# Side-chain preferences of a minibinder against a phage tail assembly chaperone

A lysine on one of the target's helices stood out in the starting complex, where the binder met it with both acidic and hydrophobic side chains. The target was a phage tail assembly chaperone from Alcaligenaceae, or possibly one domain of it, and the binder was an 87-residue minibinder. Every gain, loss and unchanged result described here, like every structure, was estimated by computation and not measured.

Target sequence: MSKKTEEKVFSLDAPTTFSAVVDIPRPGKDPAPLHLLFRHLTGEQLNAWLAGSKEAKSDAEWLAVIVENWEGVSAEFSVDALAKLVNNYHAPAVTSIVDKFLAELTEVRRGN

Starting binder sequence: SEKQHNMALIAFLIGFLIDYILEVIEYGREQGEKEKEKRFKEMEKIARKAKKVHDKLQDPNYELTKEDDKIVDQLIKLLAKVIQENN

A model of the two together, with the target as the first chain:
Amino acid sequence: MSKKTEEKVFSLDAPTTFSAVVDIPRPGKDPAPLHLLFRHLTGEQLNAWLAGSKEAKSDAEWLAVIVENWEGVSAEFSVDALAKLVNNYHAPAVTSIVDKFLAELTEVRRGN
Amino acid sequence: SEKQHNMALIAFLIGFLIDYILEVIEYGREQGEKEKEKRFKEMEKIARKAKKVHDKLQDPNYELTKEDDKIVDQLIKLLAKVIQENN
Repeated sequence: MSKKTEEKVFSLDAPTTFSAVVDIPRPGKDPAPLHLLFRHLTGEQLNAWLAGSKEAKSDAEWLAVIVENWEGVSAEFSVDALAKLVNNYHAPAVTSIVDKFLAELTEVRRGN
Repeated sequence: SEKQHNMALIAFLIGFLIDYILEVIEYGREQGEKEKEKRFKEMEKIARKAKKVHDKLQDPNYELTKEDDKIVDQLIKLLAKVIQENN
């Protein structure tokens, strides 16, 4: 009986989501891990999302396009909870989340 | 209000995209992708134009012009195209 470690053909359709841990800066302490479920964006969707930053009403509404959920947070995921995160952790939180999302989505790697 | 935090975020995004594009070019040249050199030079041209916009945005009173917006749109489209090609 043969054992296979790979049973599926490579899909041209990327997964709809991917998980990542974002280290959120904090005053006077090491960054804290934030466990996010990101929404995958195609190249066209990414273009639209980036262009939309100029018209977004808030950072939280803009981030809600790419963040589907989170785990281990004191509130259930929502745009309002994201707004609270942004209000309490400011620009470093926003840039850390965006940096992680773009790095994971745009990474050019073979064998990763 | 939308204007202050959106402008700082836009400046951050431009900087990130420039750095990413330059890293893609450097990696491709290190891998000997000589057939892509014309494309690398086009990407560098867009990155240089975007750098000038990024530098201007360090002035909090600077307002993006329509020409600046076209350059930012070129940079964003370039990123999307690079992602599509590297899948």

That lysine, target K54, formed salt bridges with binder D69 and D73 on helix 3 and lay against binder I10 on helix 1. Further along helix 1, binder L9, F12, L13 and F16 covered a largely hydrophobic target surface that included L50, W62, V94, V98 and L102. Binder I76 rested on target N47 and L50, while binder Y20 and I83 converged on target T106.

## The contact face of helix 3

The D69R mutation in helix 3 was disfavored by the calculation relative to the starting design. The aspartate had paired with target K54, whereas the arginine design could not be placed on the target with confidence. Replacing an attractive pair of charges with two positive ones was a plausible cause, although no reliable structure was available to support it.

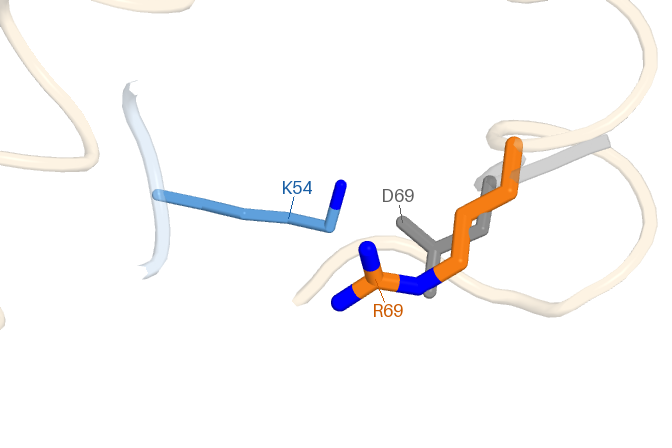
Close-up of D69R beside target K54, with the old side chain in gray, the new one in orange and the target in blue. These views use one predicted model apiece and draw its polar contacts as dashes; the text follows the consensus of the predictions, so the two can differ.

The calculation favored A80V, further along helix 3, over the starting design. Alanine had only grazed target G43 and N47, but valine settled against both and also reached L46. Because glycine has no side chain, it can leave a shallow hollow on a helix, which the extra methyl groups of valine probably filled. Elsewhere, binder H5 gained a hydrogen bond to target D59, and binder I76 gained contact with target A51. The A80V design became the best design so far.

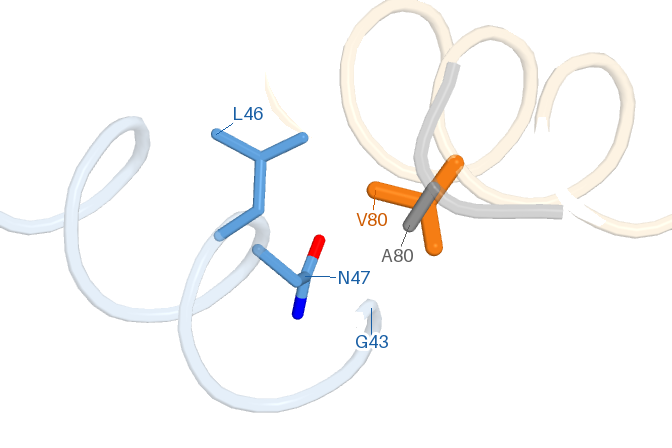
The A80V mutation with target G43, L46 and N47.

Made on that background, L79Q in helix 3 was strongly disfavored. The leucine had made only light contact with target L50, yet with glutamine in its place the complex had no dependable predicted arrangement. The position probably lay in nonpolar surroundings, where an amide would give up water without finding hydrogen-bonding partners.

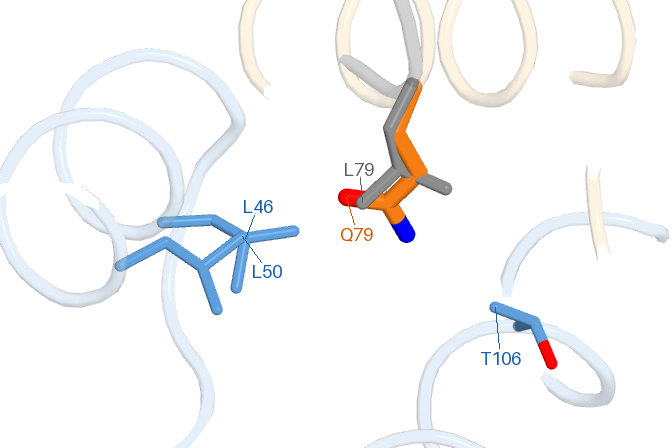
The L79Q design laid onto the earlier design's pose, with target L46, L50 and T106.

Q84K, near the end of helix 3, was disfavored against the best design so far. Glutamine had brushed target G43, while lysine kept no consistent contact with the target. The distant hydrogen bond between binder H5 and target D59 also disappeared. The added positive charge may have been unwelcome, but the small local change in contacts did not explain the result.

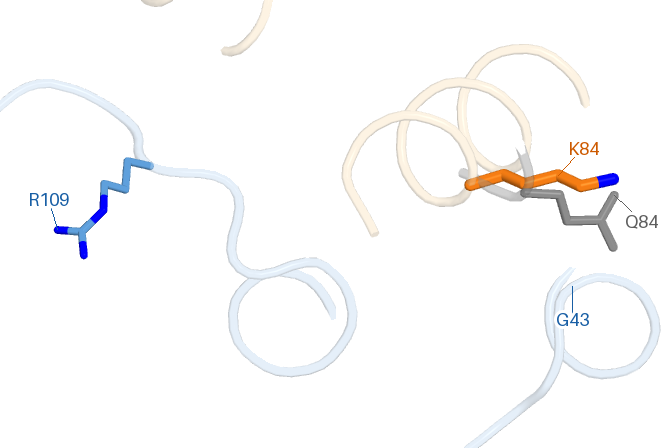
The Q84K mutation with target G43 and R109.

## Helix 1 and the charged edge of the site

The calculation was indifferent to Y20F in helix 1, and the mutation was not kept. Tyrosine had rested on target T106, and phenylalanine lay against nearby V108 instead. Since these side chains differ only by a hydroxyl, that group appeared to contribute little as long as the ring had a surface to lie on.

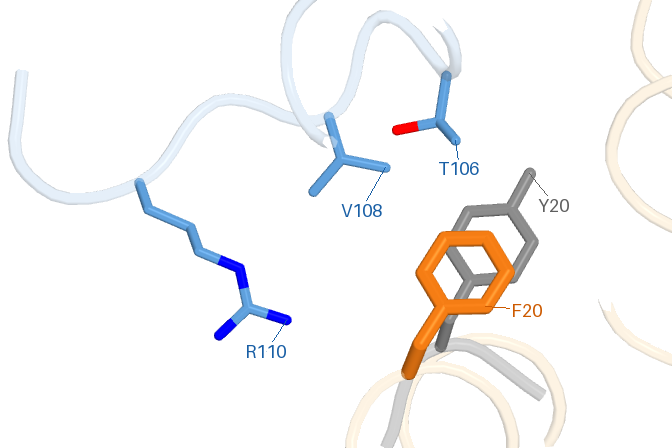
The Y20F mutation with target T106, V108 and R110.

I10D, earlier in helix 1, was disfavored. Isoleucine had fitted against target S53 and K54, which the shorter aspartate scarcely reached. Binder D73 also lost its salt bridge to target K54, although binder N86 gained contact with target R109. An acid near a lysine might seem attractive, but no new salt bridge formed. Position 10 probably faced the hydrocarbon stem of the lysine, which a nonpolar partner would suit better.

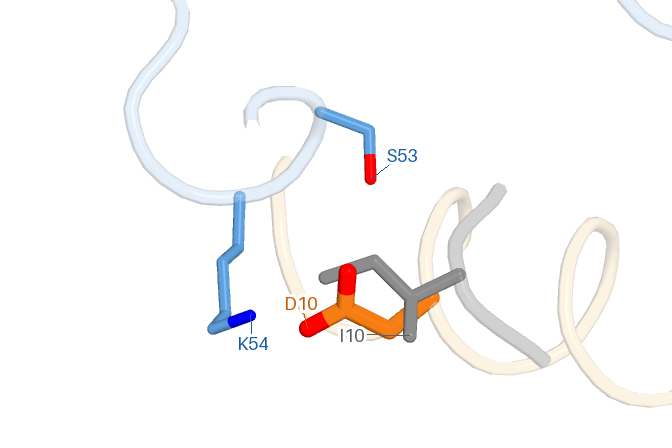
The I10D mutation with target S53 and K54.

N6R, near the start of helix 1, was favored by the calculation. Asparagine had lain at the limit of contact with target A56 and D59, whereas arginine formed a salt bridge with D59. The longer side chain presumably spanned the gap and brought a complementary charge to the carboxylate. The mutation was retained, so the best design so far carried A80V+N6R.

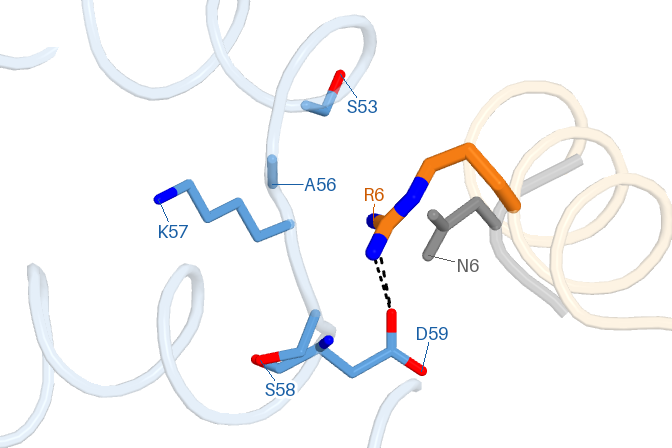
The N6R mutation with target S53, A56, K57, S58 and D59.

Against this design, the calculation strongly disfavored D69P in helix 3. The mutation removed the carboxylate that had paired with target K54, and the placement of the binder became uncertain. Proline also lacks the backbone amide hydrogen used in helical hydrogen bonds, so it may have disturbed helix 3 as well as removing the charge.

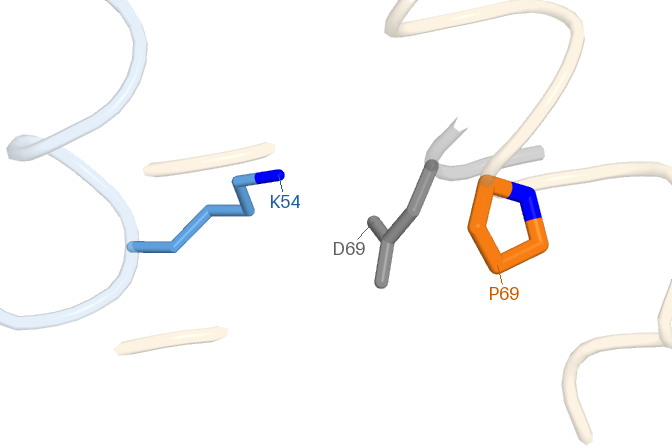
The D69P mutation with target K54.

F16Y, in the middle of helix 1, was neither favored nor disfavored. Tyrosine preserved the packing of phenylalanine against target D99 and L102 and added a hydrogen bond to the backbone of target A103. Binder V24 also came into contact with target R109. The new bond may only have repaid the cost of taking the hydroxyl out of water, a common limit on polar additions to an interface. Phenylalanine was kept.

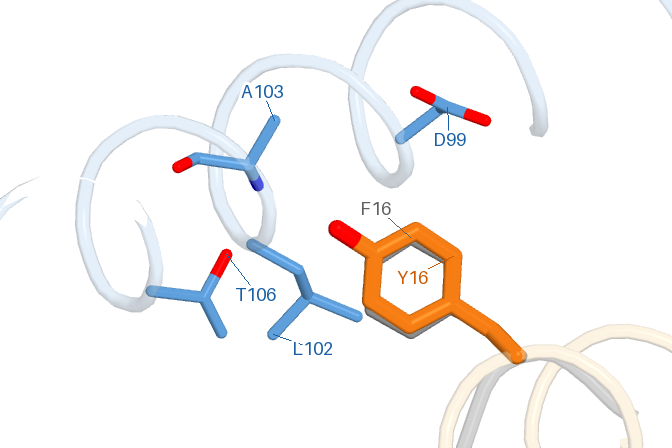
The F16Y mutation with target D99, L102, A103 and T106.

The D69F design was heavily disfavored. Phenylalanine could not reproduce the salt bridge from this helix 3 position to target K54, and no trustworthy model of the complex emerged. A basic residue, a proline and an aromatic residue had now all fared worse than aspartate. The simplest inference was that the loss they shared, the negative charge, mattered.

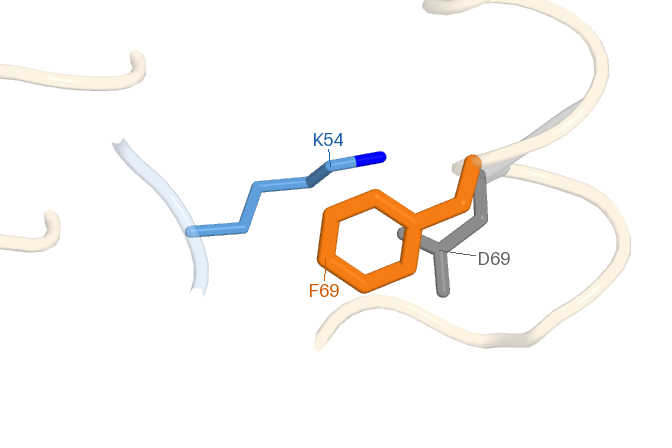
The D69F design laid onto the earlier design's pose, with target K54.

## The surface from target T106 to G43

Y20S in helix 1 was disfavored relative to the best design so far, still A80V+N6R. Where tyrosine had lain firmly against target T106, serine made only glancing contact. Binder Q84 gained packing against target G43, evidently without making up the difference. Serine was probably too small to cover the surface that the ring had occupied.

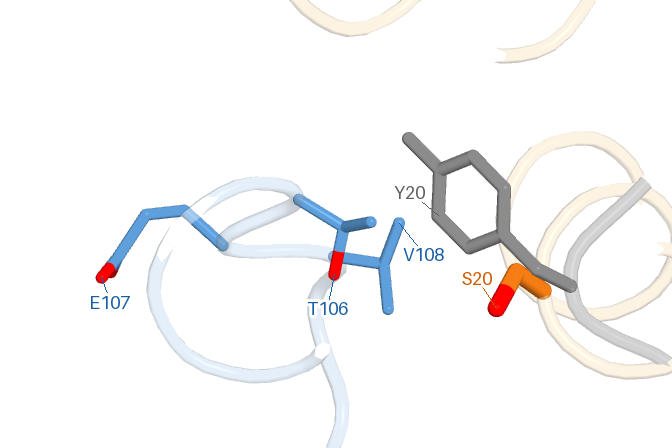
The Y20S mutation with target T106, E107 and V108.

I83L, toward the end of helix 3, made no appreciable difference to the calculation. Isoleucine and leucine both sat against target T106. The two have the same volume but branch at different carbons, suggesting that this contact tolerated some variation in shape. Isoleucine remained in place.

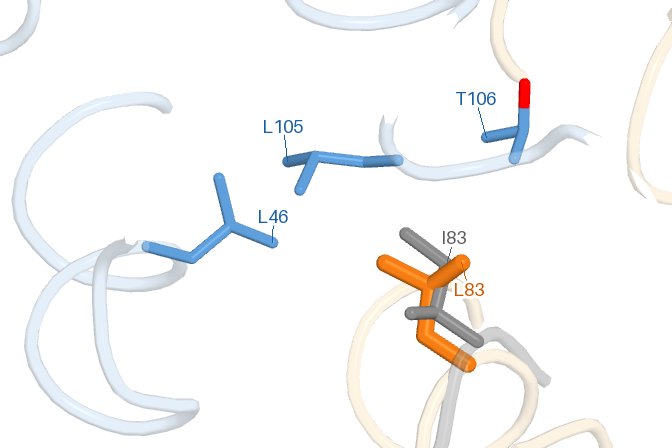
The I83L mutation with target L46, L105 and T106.

The calculation disfavored Y20L by a wide margin. The packing of tyrosine against target T106 gave way to marginal contacts with T106 and R110. With phenylalanine tolerated and both serine and leucine disfavored, this helix 1 position appeared to need the reach or flat face of an aromatic ring, and hydrophobicity alone was not enough. The contacts did not show why leucine cost more than serine.

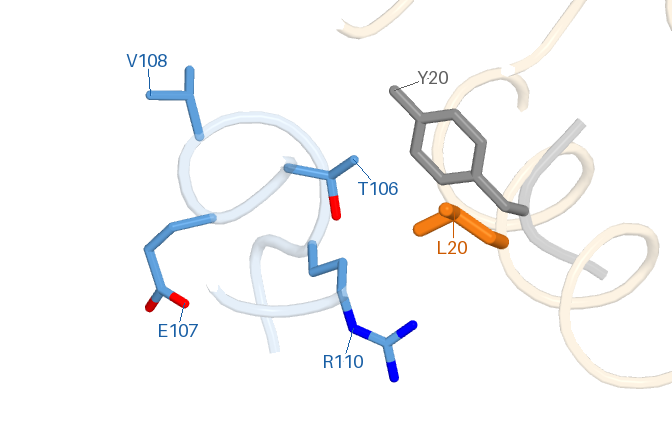
The Y20L mutation with target T106, E107, V108 and R110.

L79F in helix 3 was strongly favored. Leucine had only skimmed target L50, whereas phenylalanine packed against L50, L102 and T106, spanning both sides of the site. The ring probably filled a mostly nonpolar space that leucine had left partly empty, a reading that also fitted the poor result with polar glutamine. The best design so far became A80V+N6R+L79F.

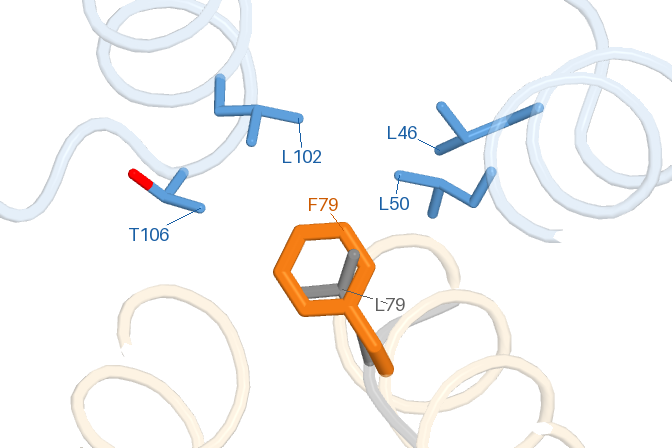
The L79F mutation with target L46, L50, L102 and T106.

At the neighboring position, V80F was strongly disfavored against that design. Valine had engaged target G43, L46 and N47, but phenylalanine retained only G43, and binder F79 lost its contact with target L102. The ring was probably too large for the shallow hollow and displaced this part of helix 3. Taken together, alanine, valine and phenylalanine pointed to an intermediate size as the best fit, and valine was kept.

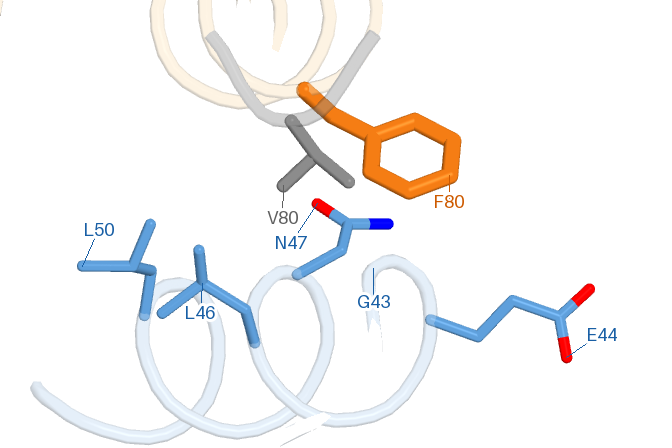
The V80F mutation with target G43, E44, L46, N47 and L50.

## The early turns of helix 1

I10L left the calculated outcome essentially unchanged and was not adopted. Leucine lay against target K54 as isoleucine had, although binder R6 lost a hydrogen bond to the backbone of target A56 and binder D73 lost its salt bridge to target K54. The same bridge had disappeared with I10D. Its loss here without a penalty suggested that aspartate had suffered mainly from poorer packing or from its charge.

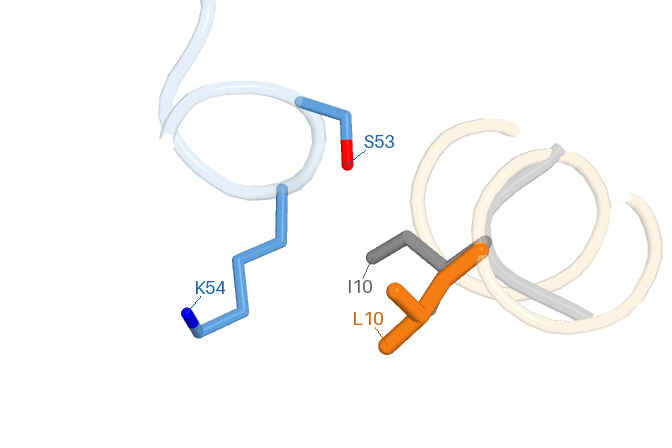
The I10L mutation with target S53 and K54.

The adjacent mutation L9A was disfavored by the calculation. Leucine had nestled against target W62 and V94, while alanine made only faint contact with these residues and with D59 and T95. The surroundings also shifted: binder H5 met target H90 and binder R6 met target S58, but binder I10 left target K54 and binder E2 approached the like charge of target D59. Lost hydrophobic cover over the tryptophan was the likeliest cause, perhaps compounded by that repulsion. Leucine was retained.

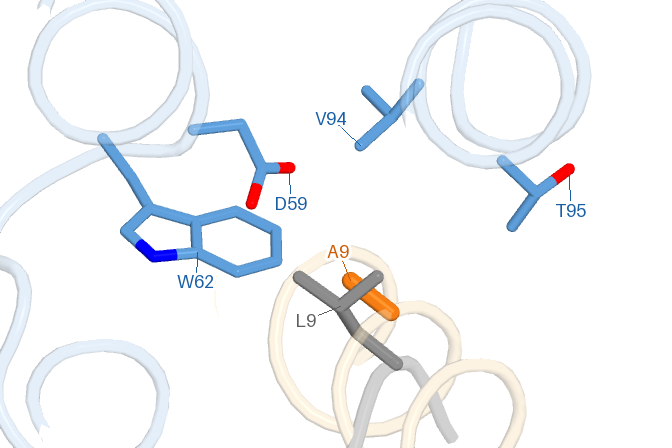
The L9A mutation with target D59, W62, V94 and T95.

## The interface as a whole

The best design overall was N6R+L79F+A80V. The calculation favored it strongly over the starting design, and its interface was predicted with confidence.

Final binder sequence: SEKQHRMALIAFLIGFLIDYILEVIEYGREQGEKEKEKRFKEMEKIARKAKKVHDKLQDPNYELTKEDDKIVDQLIKLFVKVIQENN

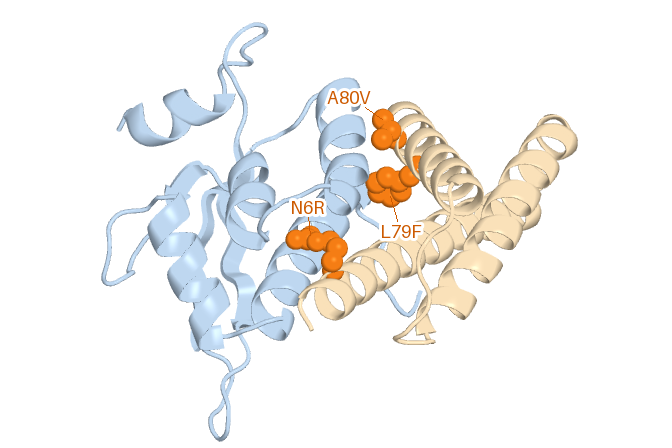
The whole final complex, with the target in pale blue, the binder in pale orange and the side chains that differ from the start as orange spheres.

Against this target, the predictions favored a hydrophobic center with side chains sized to the local surface. On binder helix 3, this meant an aromatic ring at position 79 to span target L50, L102 and T106, and a small branched residue at position 80 over target G43, L46 and N47. Either isoleucine or leucine served at position 83. On helix 1, they favored leucine at position 9 against target W62 and V94, an aliphatic residue at position 10 and an aromatic one at position 20, while position 16 accepted phenylalanine or tyrosine. Binder F12, L13 and I76 also contributed packing, but were never varied.

At the edge of the site, the predictions favored complementary charges. Arginine at binder position 6 paired with target D59 and, in the final model, also hydrogen-bonded to the backbone of target S53 and A56. Aspartate was preferred at binder position 69, near target K54, although in the final model the salt bridge to that lysine came from binder D73.

The changes to avoid in the binder, on these predictions, were replacing D69, introducing an acid at position 10, a polar residue at 79 or a lysine at 84, shortening L9, removing the ring at position 20 and placing a bulky one at position 80.